Design review of a minibinder against a Marinobacter two-component response regulator

The binder covered a surface of this Marinobacter two-component system response regulator that was formed by a loop rich in proline and aliphatic side chains, the end of a neighbouring helix, and a rim of polar and charged residues. Every structure and binding effect described here was computed, and none was measured.

The target sequence, possibly a single domain of the protein: MDNIQATTPLVLIAEDDPDDRMLIREAFEERCPNCRLRFVQDGEELMAFIGESLSDAQNLSPSVLPDMVLLDLNMPLKDGRESLIELRNIALFEQVPTVVMTTSESDEDKQFCLANGADDYLVKPSSYTKLLDAVESLQPYFLKNTGNH

The starting design, a 71-residue minibinder: SKDYKKMSVKELGKIFQRLLKKFEANGGKLSKEDKEEILQVYKYLSEKIEAIGQLIQVEYLKNAVKYIESN

Computed backbone of the complex, before any changes:
Amino acid sequence: MDNIQATTPLVLIAEDDPDDRMLIREAFEERCPNCRLRFVQDGEELMAFIGESLSDAQNLSPSVLPDMVLLDLNMPLKDGRESLIELRNIALFEQVPTVVMTTSESDEDKQFCLANGADDYLVKPSSYTKLLDAVESLQPYFLKNTGNH
Amino acid sequence: SKDYKKMSVKELGKIFQRLLKKFEANGGKLSKEDKEEILQVYKYLSEKIEAIGQLIQVEYLKNAVKYIESN
């Protein structure tokens, strides 16, 4: 059996609410204890992190891109809608699954995100048990980073 | 069977990241076959990204391949 335990999955999470960040971290630690989690608090921090990742390779071993981006829509300054559009304009991120998870139940928001390249749209769960289920449902995006859907 | 020239940026990007992850997991090494593959992928991926003017990403790919070749 070949080395299937390859790299540590990296999930990049854009979420401004500290309580939500804590709950999301706990849910990922329970369902993917080997995952690395990187939190940013708005779209400007998201783009800065991406820019640093693309720049740092020239000095050290190359940076691996995230296995998934989890994006909240309602963030201060540069919000998730703007961030989604910018992210989808970065060619190397076309292969990075981007999932929106947000409080908005608006069909307009869902259709906007899917039309602009989001791979999935989840309404933030109302309980920790449902958050665990949501993280479990996301595992195909970040654990294998494999192709078609 | 693989014609990298016909592959999309998304498809080439997936292969590139898979091989980069493999390099990292193997303690900074790739087999000869995997090195040949990432160089082929790099050739066509960098060409397509350069054609749309995203030069920072071209530099990222170039530096990654240079690091892999030196290790």

At the start, the binder's first helix ran past target Pro62, Val64, Leu65, Asp67 and Gln95. Its second helix met target Ala91 and Leu92, and its third reached from Leu92 to Leu54 and the Leu60 to Ser63 stretch. Each candidate was made from, and compared with, the best design so far, called the incumbent. All edits were to the binder.

Candidate 1 combined Lys14Tyr in the first helix with Tyr67Phe in the third. Lys14 had rested on target Gln95, and Tyr67 on target Leu60, Ser61 and Pro62. Predicted binding was reduced. Tyr14 lay against target Asn145 instead, while Phe67 kept the same partners. Losing the Gln95 contact or the hydroxyl at position 67 could have been responsible.

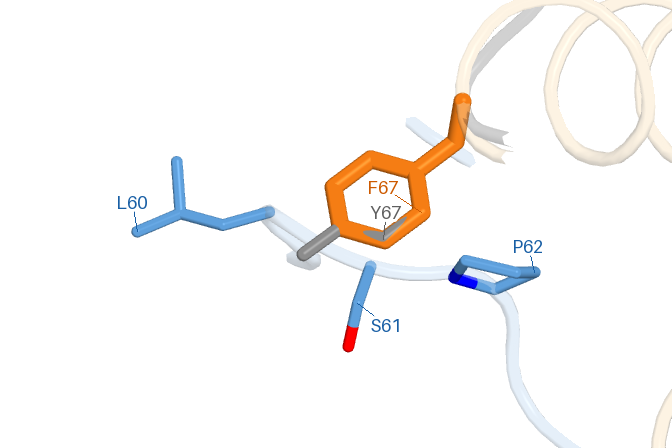
Tyr67Phe beside target Leu60, Ser61 and Pro62, with the old side chain in gray, the new one in orange and the target's residues in blue. Dashes in these pictures mark polar contacts in a single prediction; the discussion ignores those that don't recur across predictions.

Candidate 2 carried Gly28Lys, at a loop position with no lasting target contact, and Ile52Arg, where the second helix had grazed target Ala91. Predicted binding improved, and this became the incumbent. Arg52 packed against Ala91 and formed a salt bridge with target Glu94. Lys28 hydrogen-bonded to target Ser61, and binder Tyr67 to the backbone of target Leu60. The long, basic side chains probably helped by reaching polar partners at the rim, though neither was tested alone.

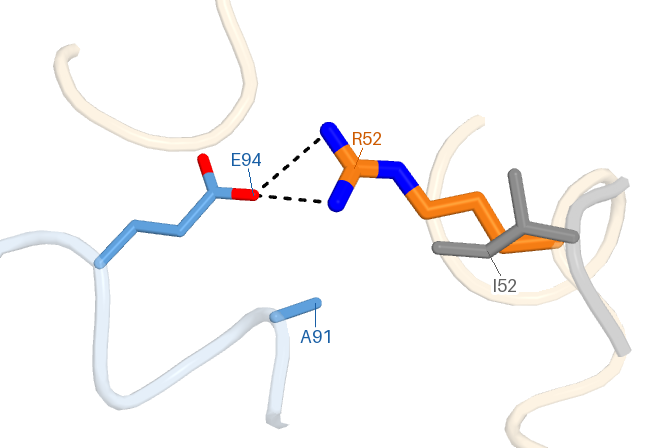
Ile52Arg with target Ala91 and Glu94.

Candidate 3 made a single edit in the first helix, Glu24Leu. The glutamate had only brushed target Ser61, Pro62 and Val64. The edit improved predicted binding and was carried forward. Leucine touched the same residues just as lightly, and the new hydrogen bonds from binder Lys28 and Tyr67 disappeared, so the contacts did not explain the gain. Removing a charge from beside the nonpolar proline and valine may have helped.

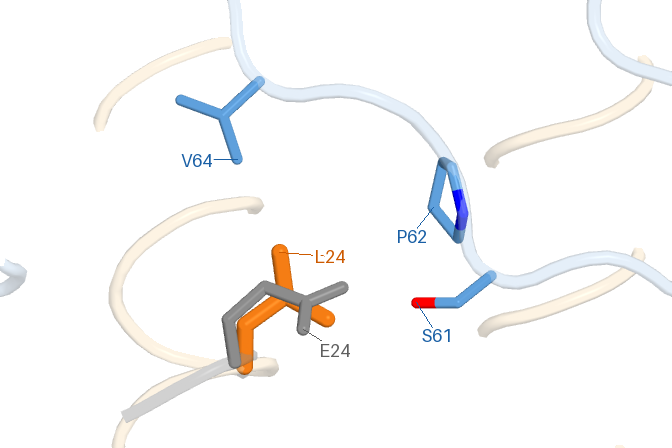
Glu24Leu near target Ser61, Pro62 and Val64.

Candidate 4 paired Glu50Lys with Gln57Glu. Glu50, in the second helix, had no steady partner on the target. Gln57, in the third, had packed against target Ile90 and Leu92 and hydrogen-bonded to the backbone of Ala91 and Leu92. The pair reduced predicted binding. Lys50 found no partner either, and Glu57 lost the bond to Leu92, although binder Gln54 gained packing on Ala91. Suspicion fell on position 57, the edited site that touched the target.

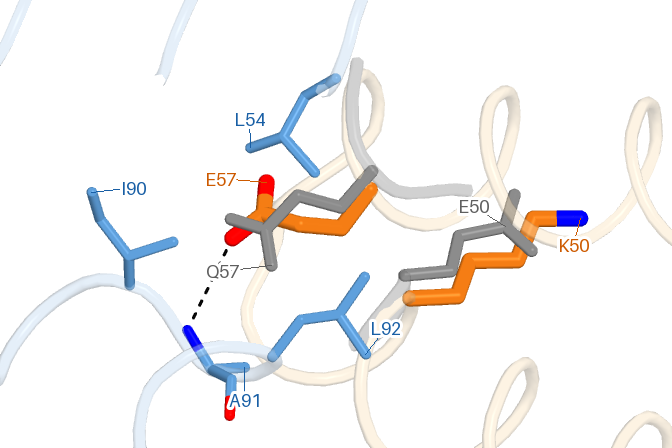
Gln57Glu and Glu50Lys, shown with target Leu54, Ile90, Ala91 and Leu92.

Candidate 5 took Gln57Glu alone, again replacing the amide bonded to the backbone of target Ala91 and Leu92. Predicted binding was reduced. The modelled glutamate kept those bonds and added packing on Ala91, so lost contacts were not the explanation. A charged carboxylate is costly to strip of water and cannot donate hydrogen bonds as an amide can, which probably made it a poor match for this backbone.

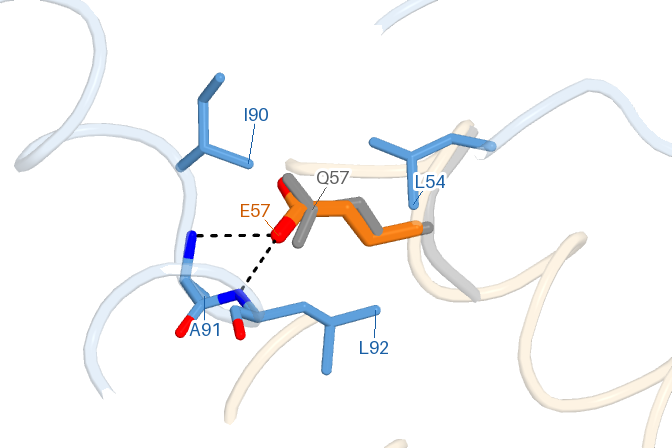
Gln57Glu among target Leu54, Ile90, Ala91 and Leu92.

Candidate 6 brought together Gln17Met, Gln54Ala and Gln57Glu. Each glutamine had hydrogen-bonded to target backbone: Gln17, in the first helix, at Leu65; Gln54, in a loop, at Asn89 and Ala91; and Gln57 at Ala91 and Leu92. The result was reduced predicted binding. Met17 packed on target Leu65 and Gln95 without a hydrogen bond, Ala54 hardly reached Ala91, and Glu57 lost its bond to Leu92. Binder Arg52 also stopped packing on Ala91. Since Gln57Glu was unfavorable alone, the cost of the other edits remained uncertain.

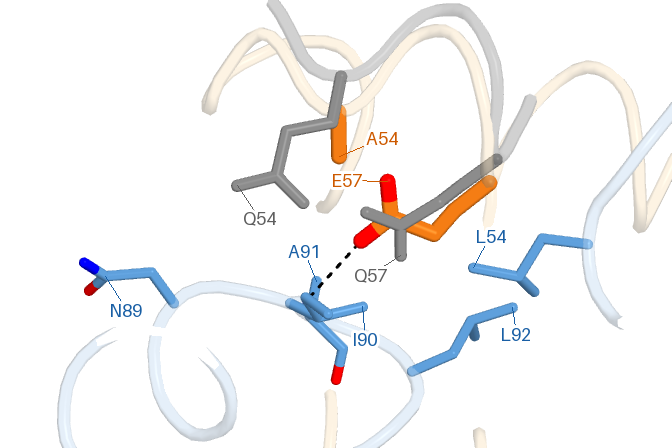
Gln57Glu and Gln54Ala with target Leu54 and Asn89 through Leu92.

Candidate 7 introduced Lys14Gln, Arg18Asn and Leu45Asn. Lys14 had lain on target Gln95, Arg18 had skimmed target Gly147 and His149, and Leu45, in the second helix, had packed against target Leu92. Predicted binding came out reduced. Gln14 retained its partner, Asn18 had none, and Asn45 made only glancing contact with Leu92. Putting a polar group in place of leucine-to-leucine packing was a plausible cause, though it was not isolated.

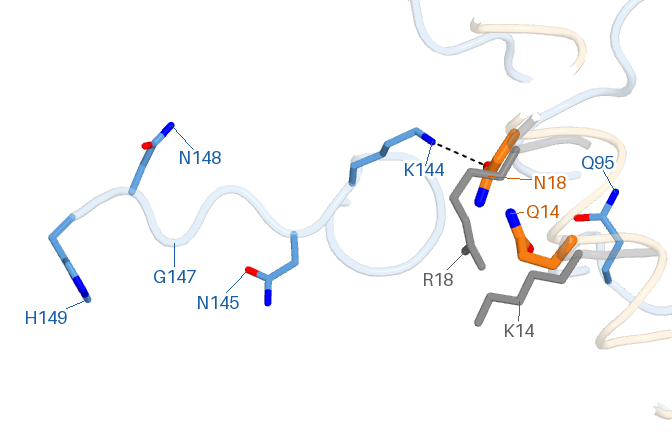
Arg18Asn and Lys14Gln near target Gln95, Lys144, Asn145 and Gly147 through His149.

Candidate 8 changed neighbours in the third helix with Tyr60Lys and Leu61Phe. Both original residues had packed on target Leu92, and Tyr60 had also covered target Leu54 and hydrogen-bonded to the backbone of Ser63. Predicted binding was sharply reduced. The complex could not be modelled reliably, leaving no new contacts to interpret. A charge in this hydrophobic patch, crowding by the phenyl ring, or both may have disrupted the fit.

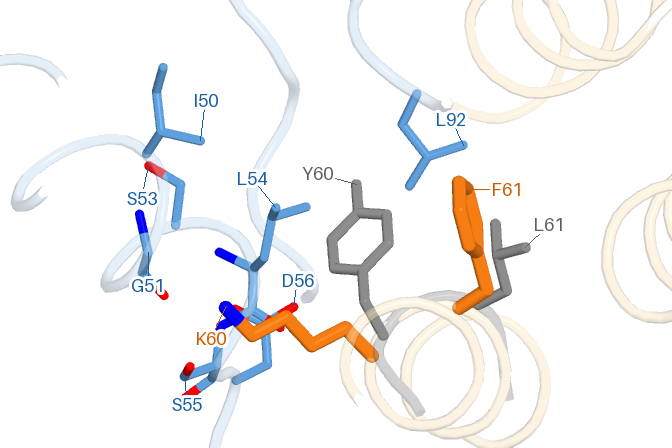
Tyr60Lys and Leu61Phe laid onto the earlier design's pose, with target Ile50, Gly51, Ser53 through Asp56 and Leu92.

Candidate 9 tested Leu39Met, at a second-helix position that made no consistent contact with the target. Predicted binding was essentially unchanged, and the incumbent stayed. Methionine made no steady contact either, and a conservative swap away from the interface presumably had little to alter.

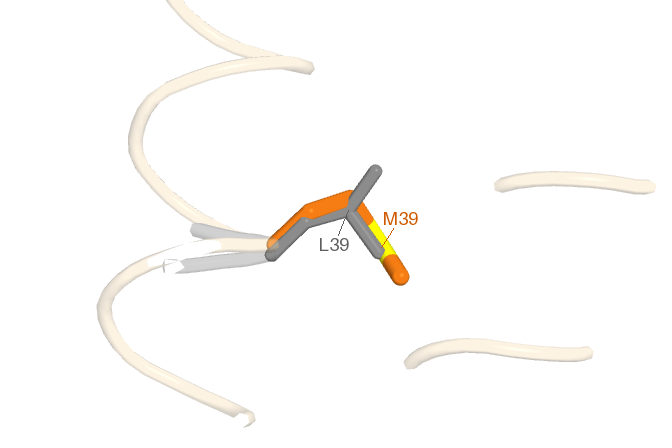
Leu39Met, with no target residue close enough to be drawn.

Candidate 10 joined Gln17Arg to Leu45Asn. Gln17 had packed on target Leu65 and bonded to its backbone, while Leu45 had leaned on target Leu92. Together the edits greatly reduced predicted binding. Arg17 bonded to the backbone of target Leu65 and Pro66, packed on Asp67 and Gln95, and formed a salt bridge with Asp67. Asn45 again scarcely met Leu92, binder Lys10 left Gln95, and binder Tyr60 picked up Leu65. The added polar contacts may have failed to offset poorer hydrophobic packing, or Arg17 may itself have competed with binder Lys21 for Asp67.

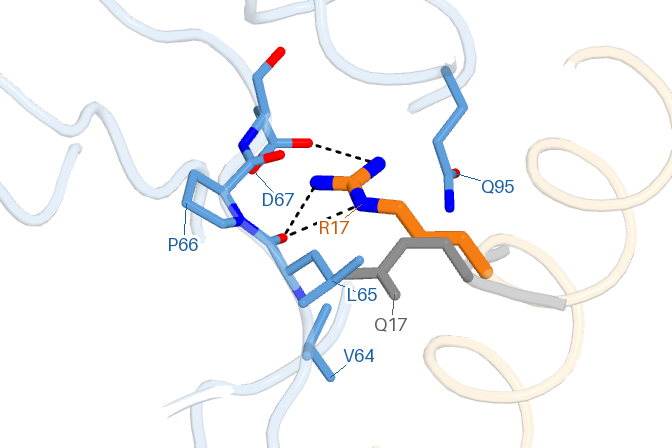
Gln17Arg beside target Val64 through Asp67 and Gln95.

Candidate 11 shortened a loop side chain by one methylene with Gln54Asn. The glutamine had hydrogen-bonded to the backbone of target Asn89 and Ala91. This reduced predicted binding. Asparagine remained in faint contact with those residues but no longer bonded to them, suggesting that the amide needed glutamine's full reach.

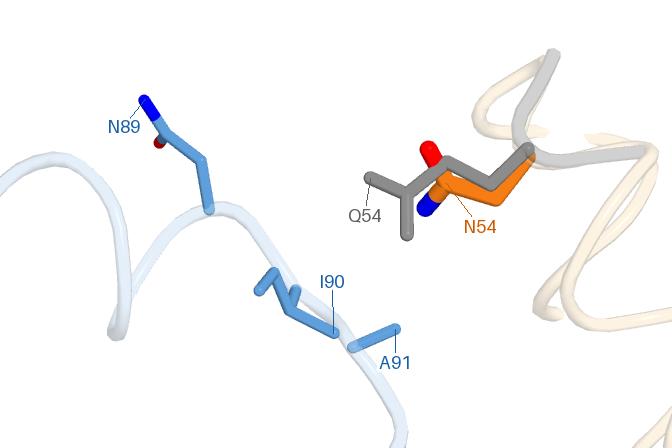
Gln54Asn with target Asn89, Ile90 and Ala91.

Candidate 12 carried Gln17Glu and Lys28Asn. Gln17 had packed and hydrogen-bonded at target Leu65, and Lys28 by then only grazed target Ser61. Predicted binding was reduced. Glu17 kept the Leu65 contacts, Asn28 and binder Leu24 made hydrogen bonds to target Asn3, the latter through backbone, and binder Arg18 settled on target His149. These contacts did not account for the decline. A more negative binder near target Asp67 was one possible reason.

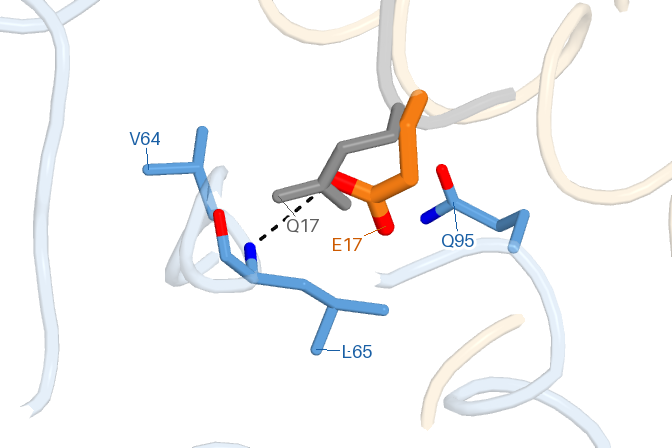
Gln17Glu beside target Val64, Leu65 and Gln95.

Candidate 13 made an edit in each helix: Lys21Arg, Ala51Lys and Ile56Gln. Lys21 had packed on target Val64 and paired with Asp67, close to the like charge of target Lys144. Ala51 had no steady contact, and Ile56 had brushed target Leu54 and Ser55. With these edits predicted binding improved, making this the incumbent. Arg21 kept Val64 and the salt bridge, and added packing on target Ala6 and a hydrogen bond to the Leu65 backbone. Gln56 packed on Leu54, while Lys51 stayed clear of the target. Binder Leu24 now rested on target Asp2 and Gln5, and Lys28 on Asp2. Arginine's broad guanidinium group probably suited a site offering both a carboxylate and backbone, but the gain belonged to the edits as a set.

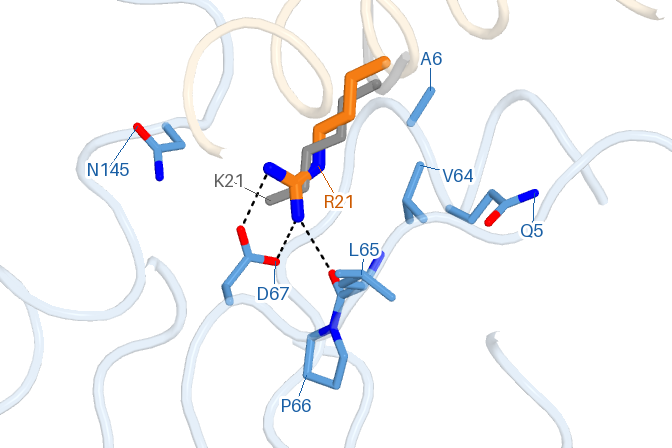
Lys21Arg among target Gln5, Ala6, Val64 through Asp67 and Asn145.

Candidate 14 placed Glu59His and Leu61Asn in the third helix. Glu59 had no regular target partner, whereas Leu61 had packed on target Leu92. Predicted binding was severely reduced, and no dependable binding arrangement emerged. The likelier cause was position 61, where a polar amide would have matched Leu92 poorly, although a contribution from His59 could not be excluded.

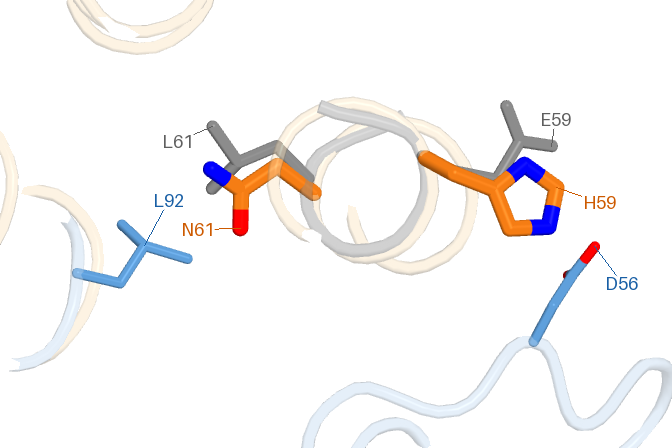
Leu61Asn and Glu59His laid onto the earlier design's pose, with target Asp56 and Leu92.

Candidate 15 combined Gln54Gly with Gln57Glu. These glutamines had together bonded to the backbone of target Asn89, Ala91 and Leu92, and Gln57 had packed on target Leu54 and Leu92. The combination reduced predicted binding. Gly54 had no steady contact, and Glu57 kept its backbone bonds but left Leu54 for Ile90 and Ala91. Binder Lys14 and Lys28 lost their packing on target Gln95 and Asp2, respectively. The outcome fitted the earlier signs that both positions preferred glutamine.

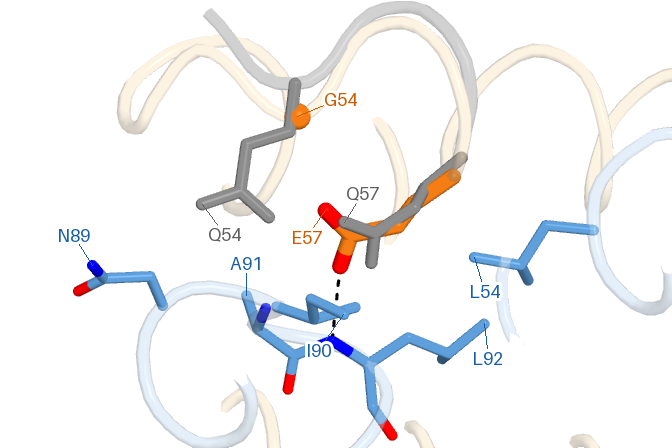
Gln57Glu and Gln54Gly with target Leu54 and Asn89 through Leu92.

Candidate 16 reworked the third helix with Tyr60Leu, Asn63Glu and Ala64Phe. Tyr60 had spanned target Leu54 and Leu92 and bonded to the Ser63 backbone, Asn63 had skimmed target Asp56, and Ala64 had sat against target Pro62. Predicted binding was markedly reduced. Leu60 packed on target Leu54 and Ala57 but missed Leu92 and Ser63, and Glu63 just reached Ala57. Phe64 met target Ala57, Leu60 and Val64 instead of Pro62. Binder Leu20 also lost Pro62, and Leu24 lost Asp2 and Gln5. Removing one ring and inserting another in a tight space probably distorted the fit.

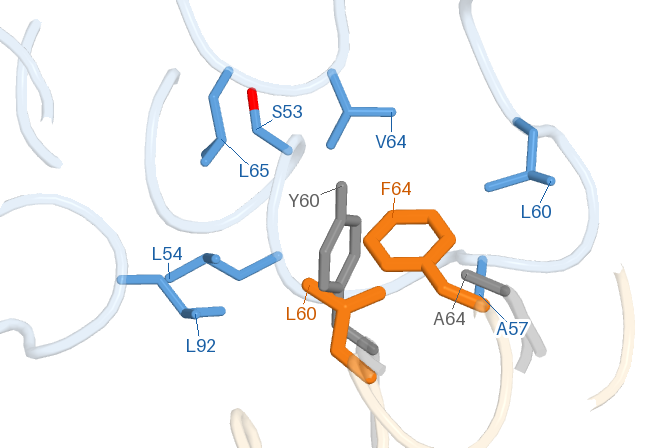
Tyr60Leu and Ala64Phe with target Ser53, Leu54, Ala57, Leu60, Val64, Leu65 and Leu92.

Candidate 17 comprised Arg18Ile, Arg21Val and Gln56Arg. Arg18 had rested on target His149, Arg21 had engaged target Ala6, Val64, Leu65 and Asp67, and Gln56 had packed on target Leu54. Predicted binding was reduced. Val21 kept only Val64, while Ile18 and Arg56 lightly touched target Gly147 and Leu54, respectively. Binder Leu20 lost Val64, and Leu24 traded Asp2 and Gln5 for Ala6. Losing the salt bridge and backbone bond at position 21 was the most evident likely cost.

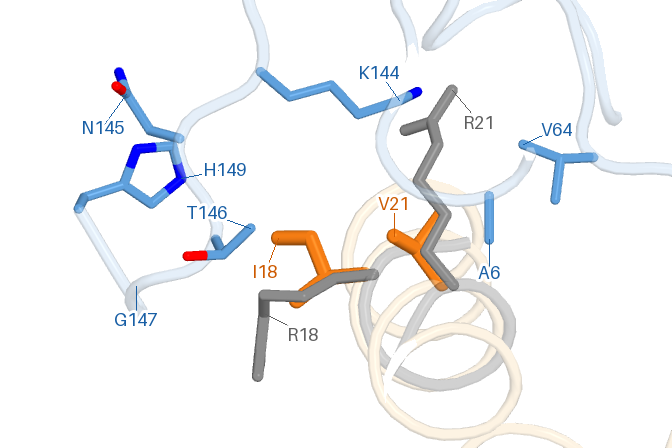
Arg21Val and Arg18Ile near target Ala6, Val64, Lys144 through Gly147 and His149.

Candidate 18 paired Leu45Asp with Gln57Ala. Both original residues had packed on target Leu92, and Gln57 had also touched target Leu54 and bonded to the backbone of Ala91 and Leu92. The reduction in predicted binding was large. Asp45 hardly touched Leu92, and Ala57 packed on it without hydrogen bonding. Binder Arg21 shifted its backbone bonding from target Leu65 to Gln5 and Ala6, and Leu24 lost Gln5. Placing a charge beside Leu92 while removing the amide bonded to it probably weakened the same site twice.

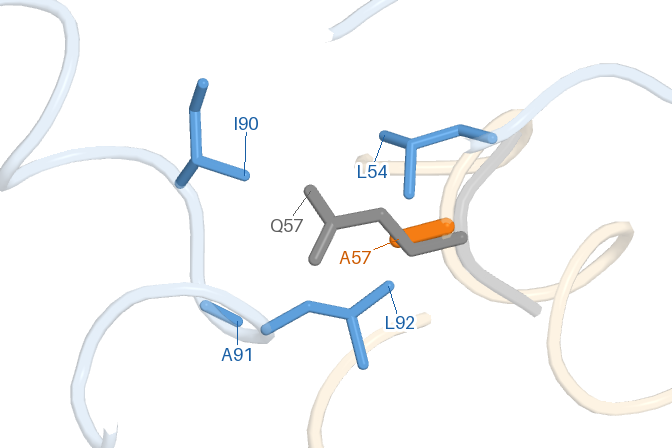
Gln57Ala with target Leu54, Ile90, Ala91 and Leu92.

The best design overall was candidate 13, which carried Lys21Arg, Glu24Leu, Gly28Lys, Ala51Lys, Ile52Arg and Ile56Gln. Its predicted binding was greatly improved over the start, and its interface was modelled with confidence.

The final sequence: SKDYKKMSVKELGKIFQRLLRKFLANGKKLSKEDKEEILQVYKYLSEKIEKRGQLQQVEYLKNAVKYIESN

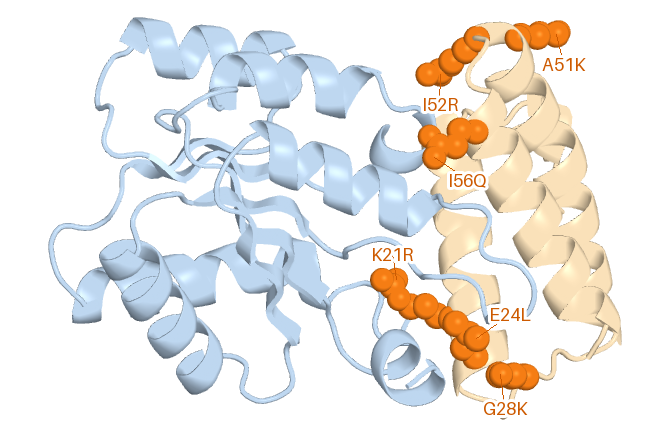
The whole final complex, with the target in pale blue, the binder in pale orange and the side chains that differ from the start as orange spheres.

The predictions favored a hydrophobic cradle for target Leu92, built from binder Leu45, Ile49, Tyr60 and Leu61, with Leu20, a small Ala64 and Tyr67 around target Pro62. They also favored neutral amides long enough to reach exposed target backbone: binder Gln54 and Gln57 at Asn89, Ala91 and Leu92 and, less certainly, Gln17 at Leu65. At the rim, the preferred designs offered basic side chains to acidic ones, with binder Arg21, Lys28 and Arg52 forming salt bridges to target Asp67, Asp2 and Glu94, respectively. Leucine was favored over glutamate at binder position 24.

The clearest things to avoid were glutamate at binder position 57 and a shorter side chain at 54, each shown by a single edit. Evidence from combined edits also argued against polar or charged residues at 45 and 61, replacing Tyr60, and bulky rings at 61 or 64. Extra polar contacts did not rescue predicted binding when the packing around target Leu92 was weakened.